User: The target is a LuxR family transcriptional regulator: MSTGSVTVLIVDDHPVVRDGLRGMFAASPEFAVVGEASSGPEAVAETIGLDPDVVLMDLRMPRGGGVAAIAELAERRVRSRVLVLTTYDTDADVFPALEAGATGYLLKDAPRDELFAAVRAVAEGRTVLPSAVATRLLSRMRGPRTGTSRTLSTREREVLGLVAKGTSNRVIAQKLFISEATVKTHLTHIFGKLEVADRAAAVATAYDRGILG

The starting minibinder is: SSRRRRRTRRMLRIVVEVAKNEIKEFKEYLEMVKEHPEEYDKEDVKETIEEFLDNLKHIVNVYKYYLDQL

In silico complex, binder last:
């Protein structure tokens, strides 16, 4: 644990999002929000002026600019580290941000304790990569699989069928007489076999491939 | 150039984190198989092991690719 508050610059073009993030950090003495920015260029200027430990950066701003801001900060060799806020909506944003110099990633819907842990780790210079992001990077590194795709197991087909009906993990676990942890493990393997990142994509791919339907 | 080398060092760190995640997920998978063997088809377990090994091999090749650029 560092000896002082971790200083944070919040970068997002939505005032409500910035207010929400500021409110979360204000509840903890471990963190101090030292400023905010609503664009890539503003983020660069504020980072240079405020020298925060962590820049919490949403890439989905109008006109882009988030990836360019990360690249500019890396080129200027600022000591601040960038923690990117990301969703599962495209792979295209994640890889350019890494190449530009991002230190870590956080899913935009992550719970508060995950946000705090990620900010602490990034401030210490550790790379933070959620499992979903790491899995997408591995898939990109490998490229499309050559040869035969793996088929879903009988249990995996049962789980996926219930997912397609909108069934929650808890209810799937109840219907199949297994733990929620076991359901999550099956889902992770389903996502890997289908080369997707989330439930919606898994269902769409299953219908597209004739696995379901 | 020094810009290219800084990018390469960043990518090497990222590749290591990808490897650590793959190993972590595989260890968790094996613990679930050990604790609940009736939930896992034997042939699917074998295929999962082979996929893990293939993924590691590929990650090592990506690491070597970036290492050669330093």
């Amino acid at each position: 644990m560092s000896t002082g508050s971790v200083t944070v610059l919040i970068v997002d073009d939505h005032p409500v999002v910035r207010d929400g993030l500021r409110g979360m950090f204000a509840a903890s003495p471990e963190f101090a929000v030292v400023g905010e920015a609503s664009s890539g260029p503003e983020a660069v200027a504020e980072t240079i002026g405020l020298d925060p430990d962590v820049v919490l950066m949403d890439l989905r701003m109008p006109r882009g600019g988030g990836v360019a801001a990360i690249a500019e900060l890396a080129e200027r060799r600022v000591r601040s580290r960038v923690l990117v806020l990301t969703t599962y909506d495209t792979d295209a944003d994640v890889f350019p941000a890494l190449e530009a110099g991002a230190t870590g990633y956080l899913l935009k819907d992550a719970p508060r304790d995950e946000l705090f842990a990620a900010v602490r780790a990034v401030a210490e210079g550790r790379t933070v990569l959620p499992s979903a992001v790491a899995t997408r990077l591995l898939s990109r590194m490998r490229g499309p699989r050559t040869g035969t795709s793996r088929t879903l197991s009988t249990r995996e087909r049962e789980v996926l069928g219930l997912v397609a009906k909108g069934t929650s993990n808890r209810v799937i676990a109840q219907k199949l007489f297994i733990s929620e942890a076991t359901v999550k493990t099956h889902l992770t393997h389903i996502f890997g076999k289908l080369e997707v990142a989330d439930r919606a994509a898994a269902v769409a791919t299953a219908y597209d491939r004739g696995i379901l339907g | 150039s020094s810009r290219r080398r800084r990018r390469t060092r960043r990518m090497l760190r990222i590749v290591v984190e990808v490897a650590k995640n793959e190993i972590k997920e595989f260890k968790e998978y094996l613990e679930m198989v050990k604790e609940h063997p009736e939930e896992y088809d034997k042939e699917d377990v074998k295929e999962t092991i082979e996929e893990f090994l293939d993924n590691l091999k590929h990650i090592v090749n990506v690491y070597k690719y970036y290492l050669d650029q330093l």

Reply: Every structure and change in binding described here is a computed prediction, with no laboratory measurement behind it.

User: The first step swaps M32→T + T48→L + E51→D in the binder. What happens?

Reply: Together they are predicted to diminish binding. On binder helix 1, T32 gives up methionine's packing against target A181 and T182 and only grazes T185. On helix 2, L48 still meets target H189 but cannot keep threonine's hydrogen bond to R150. The shorter D51 holds its salt bridge to target R150 and loses R145. Any of these losses could matter, and the starting design remains the parent sequence.

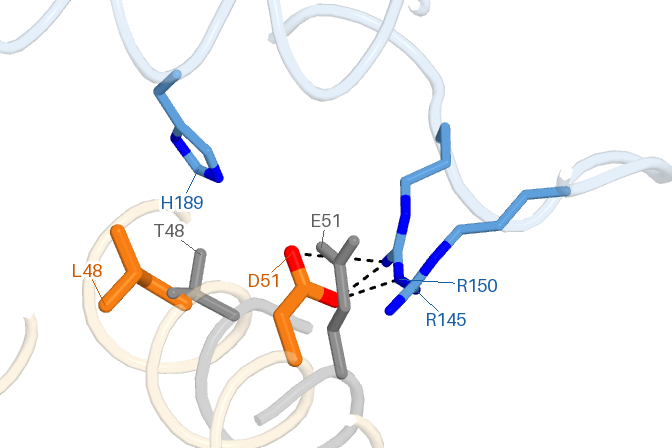
E51→D and T48→L near target R145, R150 and H189, with old side chains gray, new ones orange and target residues blue. These views use one predicted model apiece and draw its polar contacts as dashes; the description keeps to bonds found in a majority of the models.

User: What about Y29→N + M32→L, both on helix 1?

Reply: The modelled interaction gets weaker, so neither is kept. N29 trades the ring's packing on target H189 for a hydrogen bond to T185, while L32 only brushes target A181 and T185. Binder N55 gains a hydrogen bond to target R145, but binder V18 loses target M141 and binder E51 its salt bridge to R150. The new bonds apparently do not cover the losses.

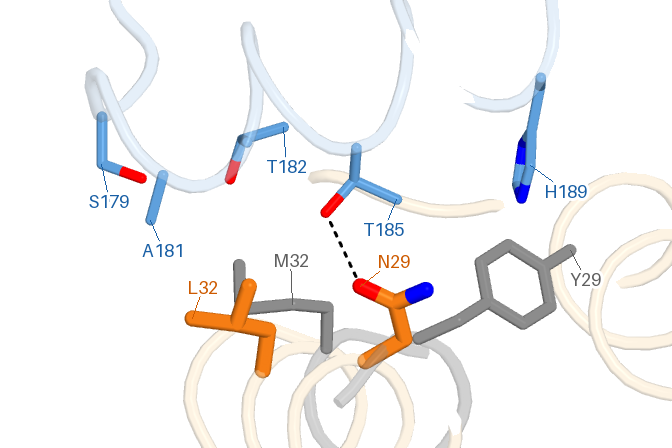
M32→L and Y29→N beside target S179, A181, T182, T185 and H189.

User: And E22→D + M32→F?

Reply: The predicted effect is strongly negative, and the pair is dropped. Binder E22 has only a glancing contact with target L138, and M32 rests on target A181 and T182. After the swaps the binder cannot be placed reliably, so there are no new contacts to read. A rigid ring may fit poorly at 32, but D22 could also be responsible.

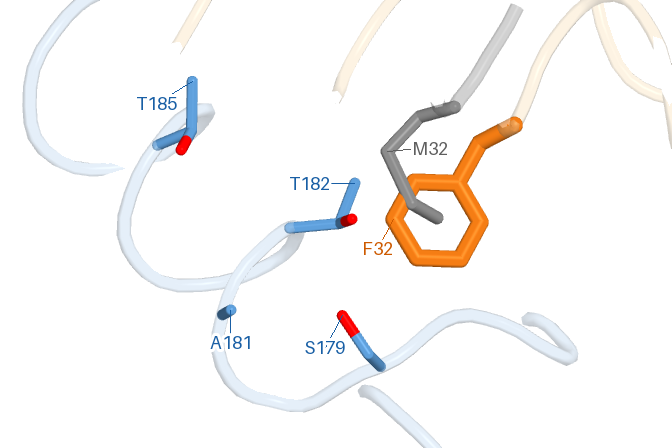
M32→F with target S179, A181, T182 and T185.

User: How does E17→N + H58→W fare?

Reply: This is expected to be a much weaker binder, leaving the parent sequence unchanged. In the parent, E17 on helix 1 lies against target T127, and H58 on helix 2 both packs on target M141 and R142 and hydrogen-bonds to their backbone. The variant has no trustworthy bound arrangement. Tryptophan might be too bulky there, though its effect cannot be separated from that of N17.

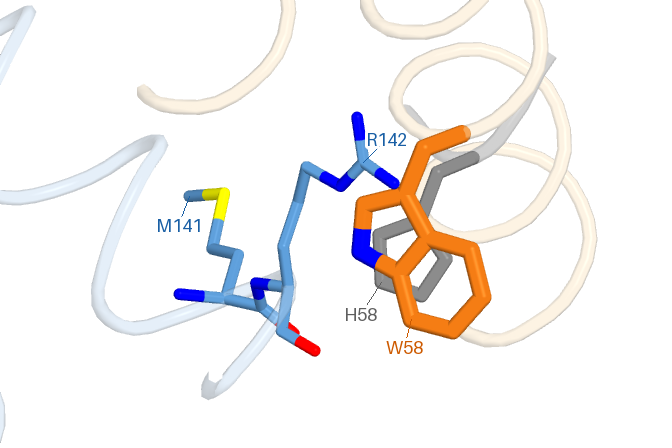
H58→W next to target M141 and R142.

User: What does N21→T + I59→L do?

Reply: It is predicted to diminish binding and is set aside. T21 on helix 1 still sits against target S131 and A134, but lacks asparagine's hydrogen bond to S131. L59 on helix 2 meets target L138 just as isoleucine does, and binder V18 slips off target M141. The missing hydrogen bond is a plausible cause, since threonine has less reach than asparagine.

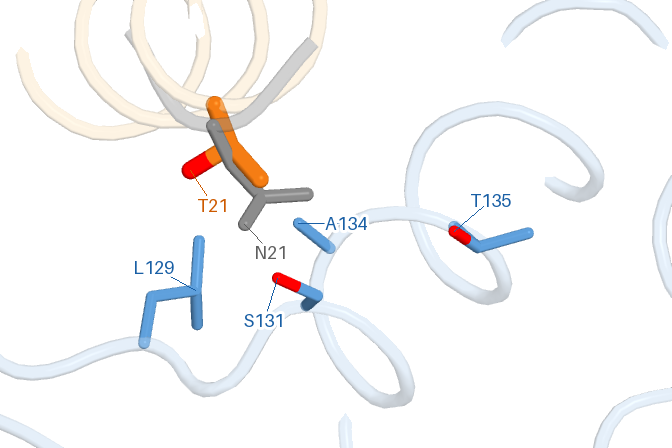
N21→T among target L129, S131, A134 and T135.

User: Suppose the only swap is H58→F?

Reply: The modelled interaction gets stronger. Phenylalanine cannot make histidine's backbone hydrogen bonds, but it keeps the packing on target M141 and R142 and extends it to L138. Binding is predicted to improve even though binder M11 loses touch with target F95. Covering this largely nonpolar patch seems more valuable than bonding to its backbone. F58 enters the parent sequence.

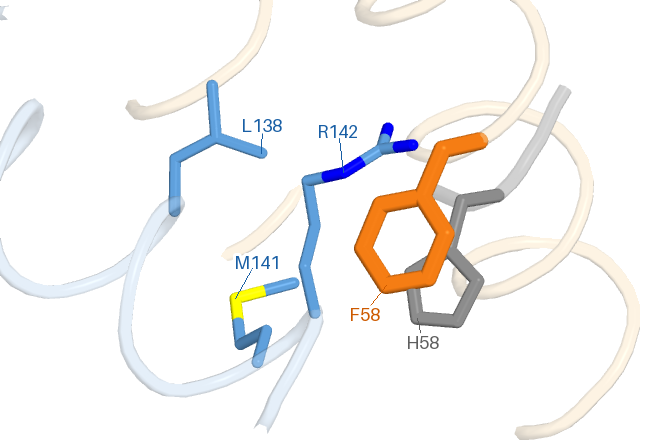
H58→F against target L138, M141 and R142.

User: Next is E22→Q + E39→D + F52→Y. What is the result?

Reply: The predicted effect is positive, and all three are carried forward. Binder F52 has no consistent partner, whereas tyrosine adds a hydroxyl and hydrogen-bonds to target H189. Q22 lies on target L138 as glutamate now does, but puts no charge beside that nonpolar residue. In the binder's loop, D39 preserves the packing on target I178 and T182 and the hydrogen bonds to S179 and T182. Binder E25 also gains a hydrogen bond to target T135. Y52 is an appealing explanation, but this step does not isolate it.

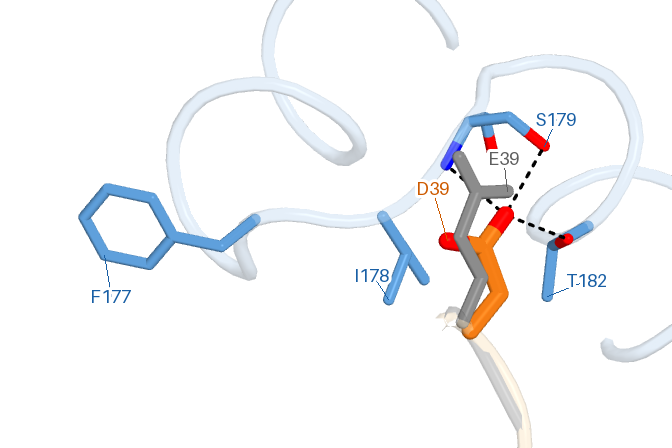
E39→D near target F177, I178, S179 and T182.

User: What follows from F58→K?

Reply: It is predicted to diminish binding sharply, so F58 stays. Lysine loses the ring's contacts with target L138 and M141 and puts a positive charge beside target R142. Binder D54 loses its salt bridge to that arginine, and binder N21 and E25 lose their hydrogen bonds to target T135, although binder V15 picks up target M141. Charge repulsion and lost nonpolar packing probably both contribute.

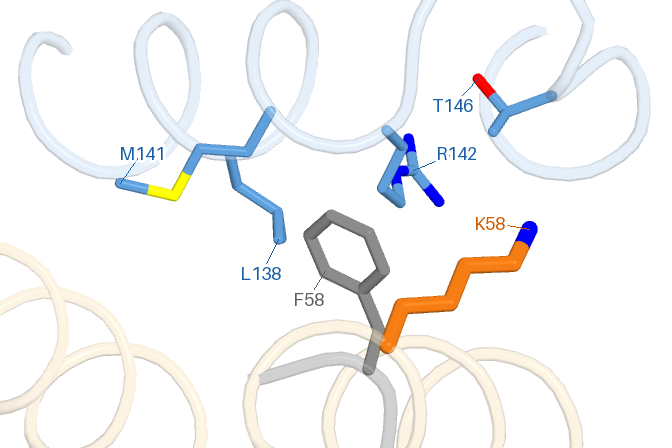
F58→K with target L138, M141, R142 and T146.

User: And going back with D39→E?

Reply: Predicted binding is essentially unchanged, and the parent sequence keeps D39. Either acid packs on target I178 and T182 and hydrogen-bonds to S179 and T182, including the S179 backbone. The loop can apparently accommodate both lengths. This suggests that the earlier three-swap gain owes more to Q22, Y52 or both.

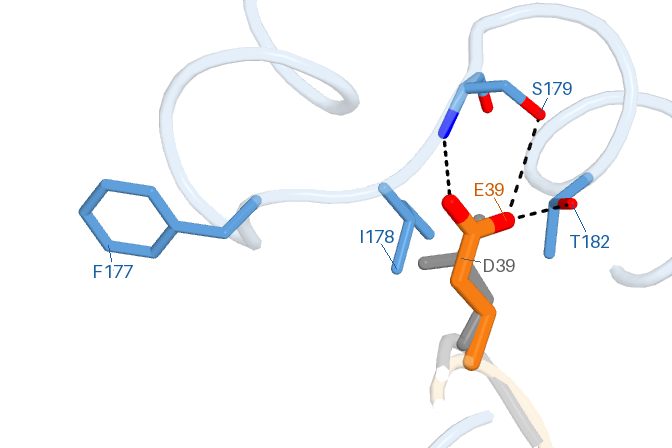
D39→E beside target F177, I178, S179 and T182.

User: How about E17→W alone?

Reply: A weaker binder is expected, and E17 is retained. Both residues rest on target T127 and L129, and tryptophan even adds a hydrogen bond to the L129 backbone. Meanwhile, binder N21 loses its hydrogen bond to target T135. The large ring may disturb how helix 1 sits, but the contacts do not clearly explain the result.

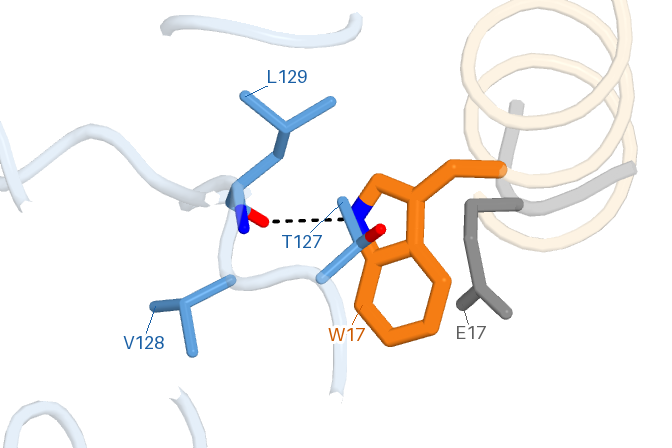
E17→W by target T127, V128 and L129.

User: What happens with M32→T + I59→L?

Reply: The pair is predicted to boost binding and joins the parent sequence. Binder M32 reaches only target A181 at this point, while the compact T32 fits against A181, T182 and T185. L59 maintains the contact with target L138. Binder E25 now packs on target T188, binder H36 on target S179, and binder Y40 hydrogen-bonds to target T185, though binder N21 loses its bond to target T135.

A smaller residue at 32 may let the loop settle closer, but neither swap is tested alone. Both appear earlier in combinations predicted to weaken binding, so their value may depend on the accompanying swaps or on the parent.

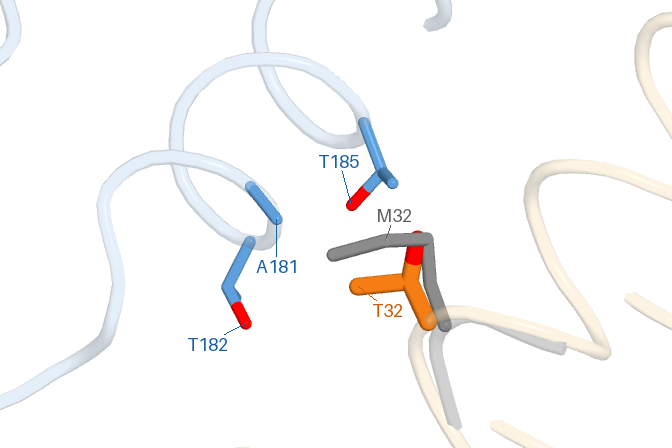
M32→T against target A181, T182 and T185.

User: What is the effect of S2→E + Y29→F + Y40→F?

Reply: The modelled interaction stays about level, and the swaps are not adopted. Near the binder's N-terminus, E2 turns a faint contact with target R77 into a salt bridge. F29 packs on target T185 and H189 as tyrosine does, suggesting the ring is the useful part. F40 stays on target T182 but has no hydroxyl to bond with T185. Binder E25 and T32 also lose packing on target T188 and T185, respectively. Gains and losses may cancel, or each may be small.

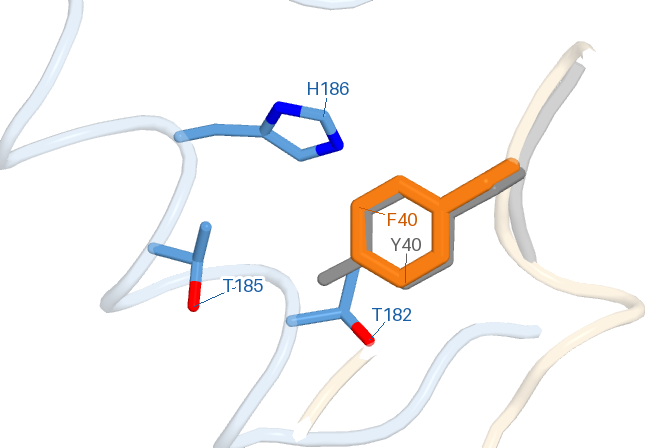
Y40→F near target T182, T185 and H186.

User: And R3→V + R6→K + L59→V?

Reply: The predicted effect is negative, so the parent sequence stands. V3 forfeits arginine's salt bridge to target E75 and merely skims R77. Binder R6 packs against target R77 despite their like charges, while K6 finds no lasting partner. The shorter V59 hardly reaches target L138. Binder N21 regains its bond to target T135, but binder E25 leaves target T188. Each swap reduces contact, so the cost may be shared.

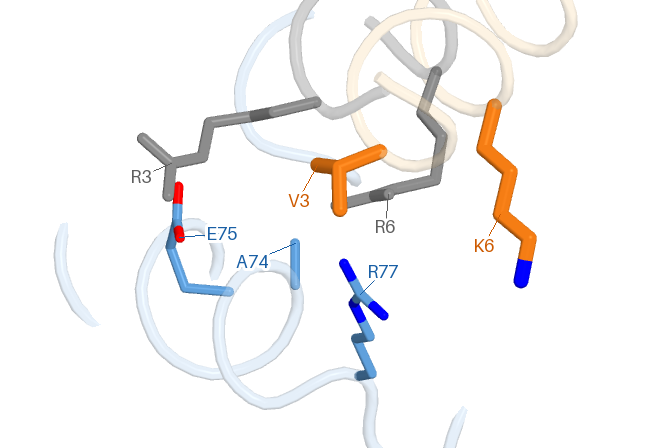
R6→K and R3→V with target A74, E75 and R77.

User: What do M11→F + E17→R + F58→Y give?

Reply: They give what is expected to be a weaker binder, and none is kept. F11 on helix 1 holds target F95 but loses E99, and R17 lies on target T127 as glutamate does. Y58 preserves the ring's packing and adds a hydrogen bond to the target M141 backbone. Along helix 1, binder R6 loses target R77, binder R10 its bond to the target E99 backbone, and binder V18 its packing on target L137. That pattern hints at a shifted helix, so Y58 is not necessarily the cause.

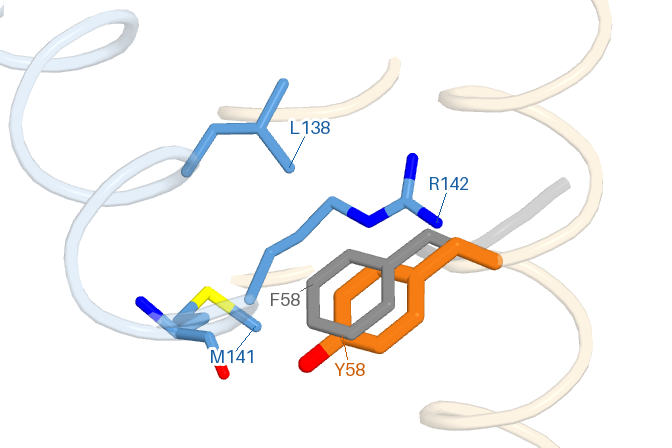
F58→Y beside target L138, M141 and R142.

User: How does E51→M + Y52→E turn out?

Reply: The modelled interaction gets weaker, and both are discarded. M51 leaves glutamate's contact with target S149 and only brushes K193. E52 scarcely reaches target H189, which tyrosine both packs against and hydrogen-bonds to. Binder Y40 gains target H186, while binder E25 loses target T188. The result fits a useful role for Y52, although M51 may contribute to the decline.

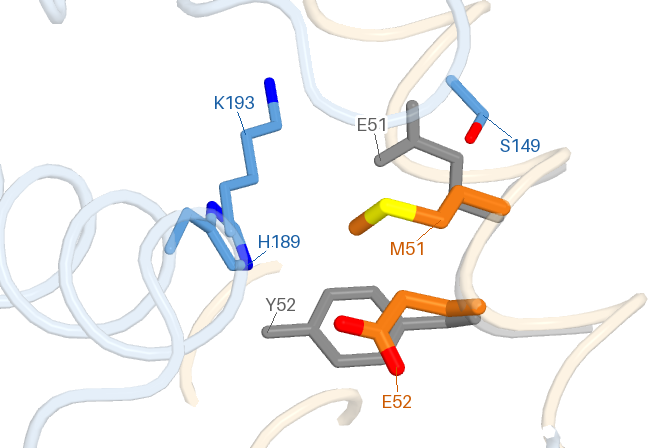
E51→M and Y52→E near target S149, H189 and K193.

User: Which design is best overall, and what does this target want?

Reply: The best carries E22→Q + M32→T + E39→D + F52→Y + H58→F + I59→L. It is expected to be a much stronger binder than the start, and its interface is predicted with confidence.

Its sequence is: SSRRRRRTRRMLRIVVEVAKNQIKEFKEYLETVKEHPEDYDKEDVKETIEEYLDNLKFLVNVYKYYLDQL

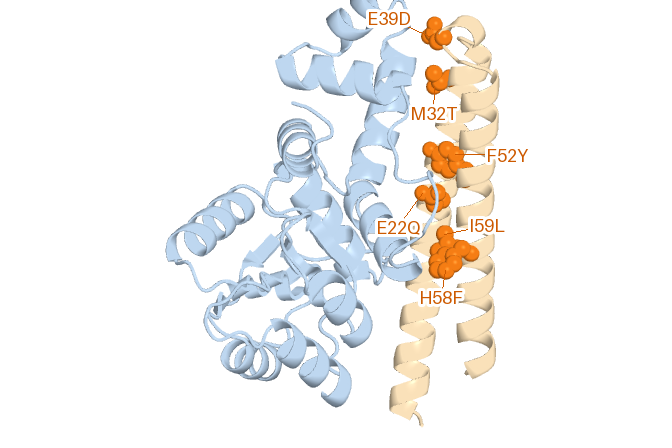
The whole final complex, with the target pale blue, the binder pale orange and side chains that differ from the start as orange spheres.

The predictions most clearly favor phenylalanine at binder position 58, covering target L138, M141 and R142. Binder V18, Q22 and L59 also gather around target L138, and M11 and I14 supply nonpolar packing on target F95 and L98.

Around target S179 to H189, they favor an acid of either length at binder 39 and, on evidence from combined swaps, a compact threonine at 32, a ring at 29 and tyrosine at 52. They also lean toward keeping binder N21 for its hydrogen bond to target S131 and binder R3 for its salt bridge to target E75.

The clearest things to avoid are lysine at binder 58, beside target R142, and tryptophan at binder 17. Tryptophan at 58, phenylalanine at 32 and valine at 59 are suspect, though each is seen only alongside other swaps. An extra hydrogen bond is no guarantee of better predicted binding, especially when contacts elsewhere are lost.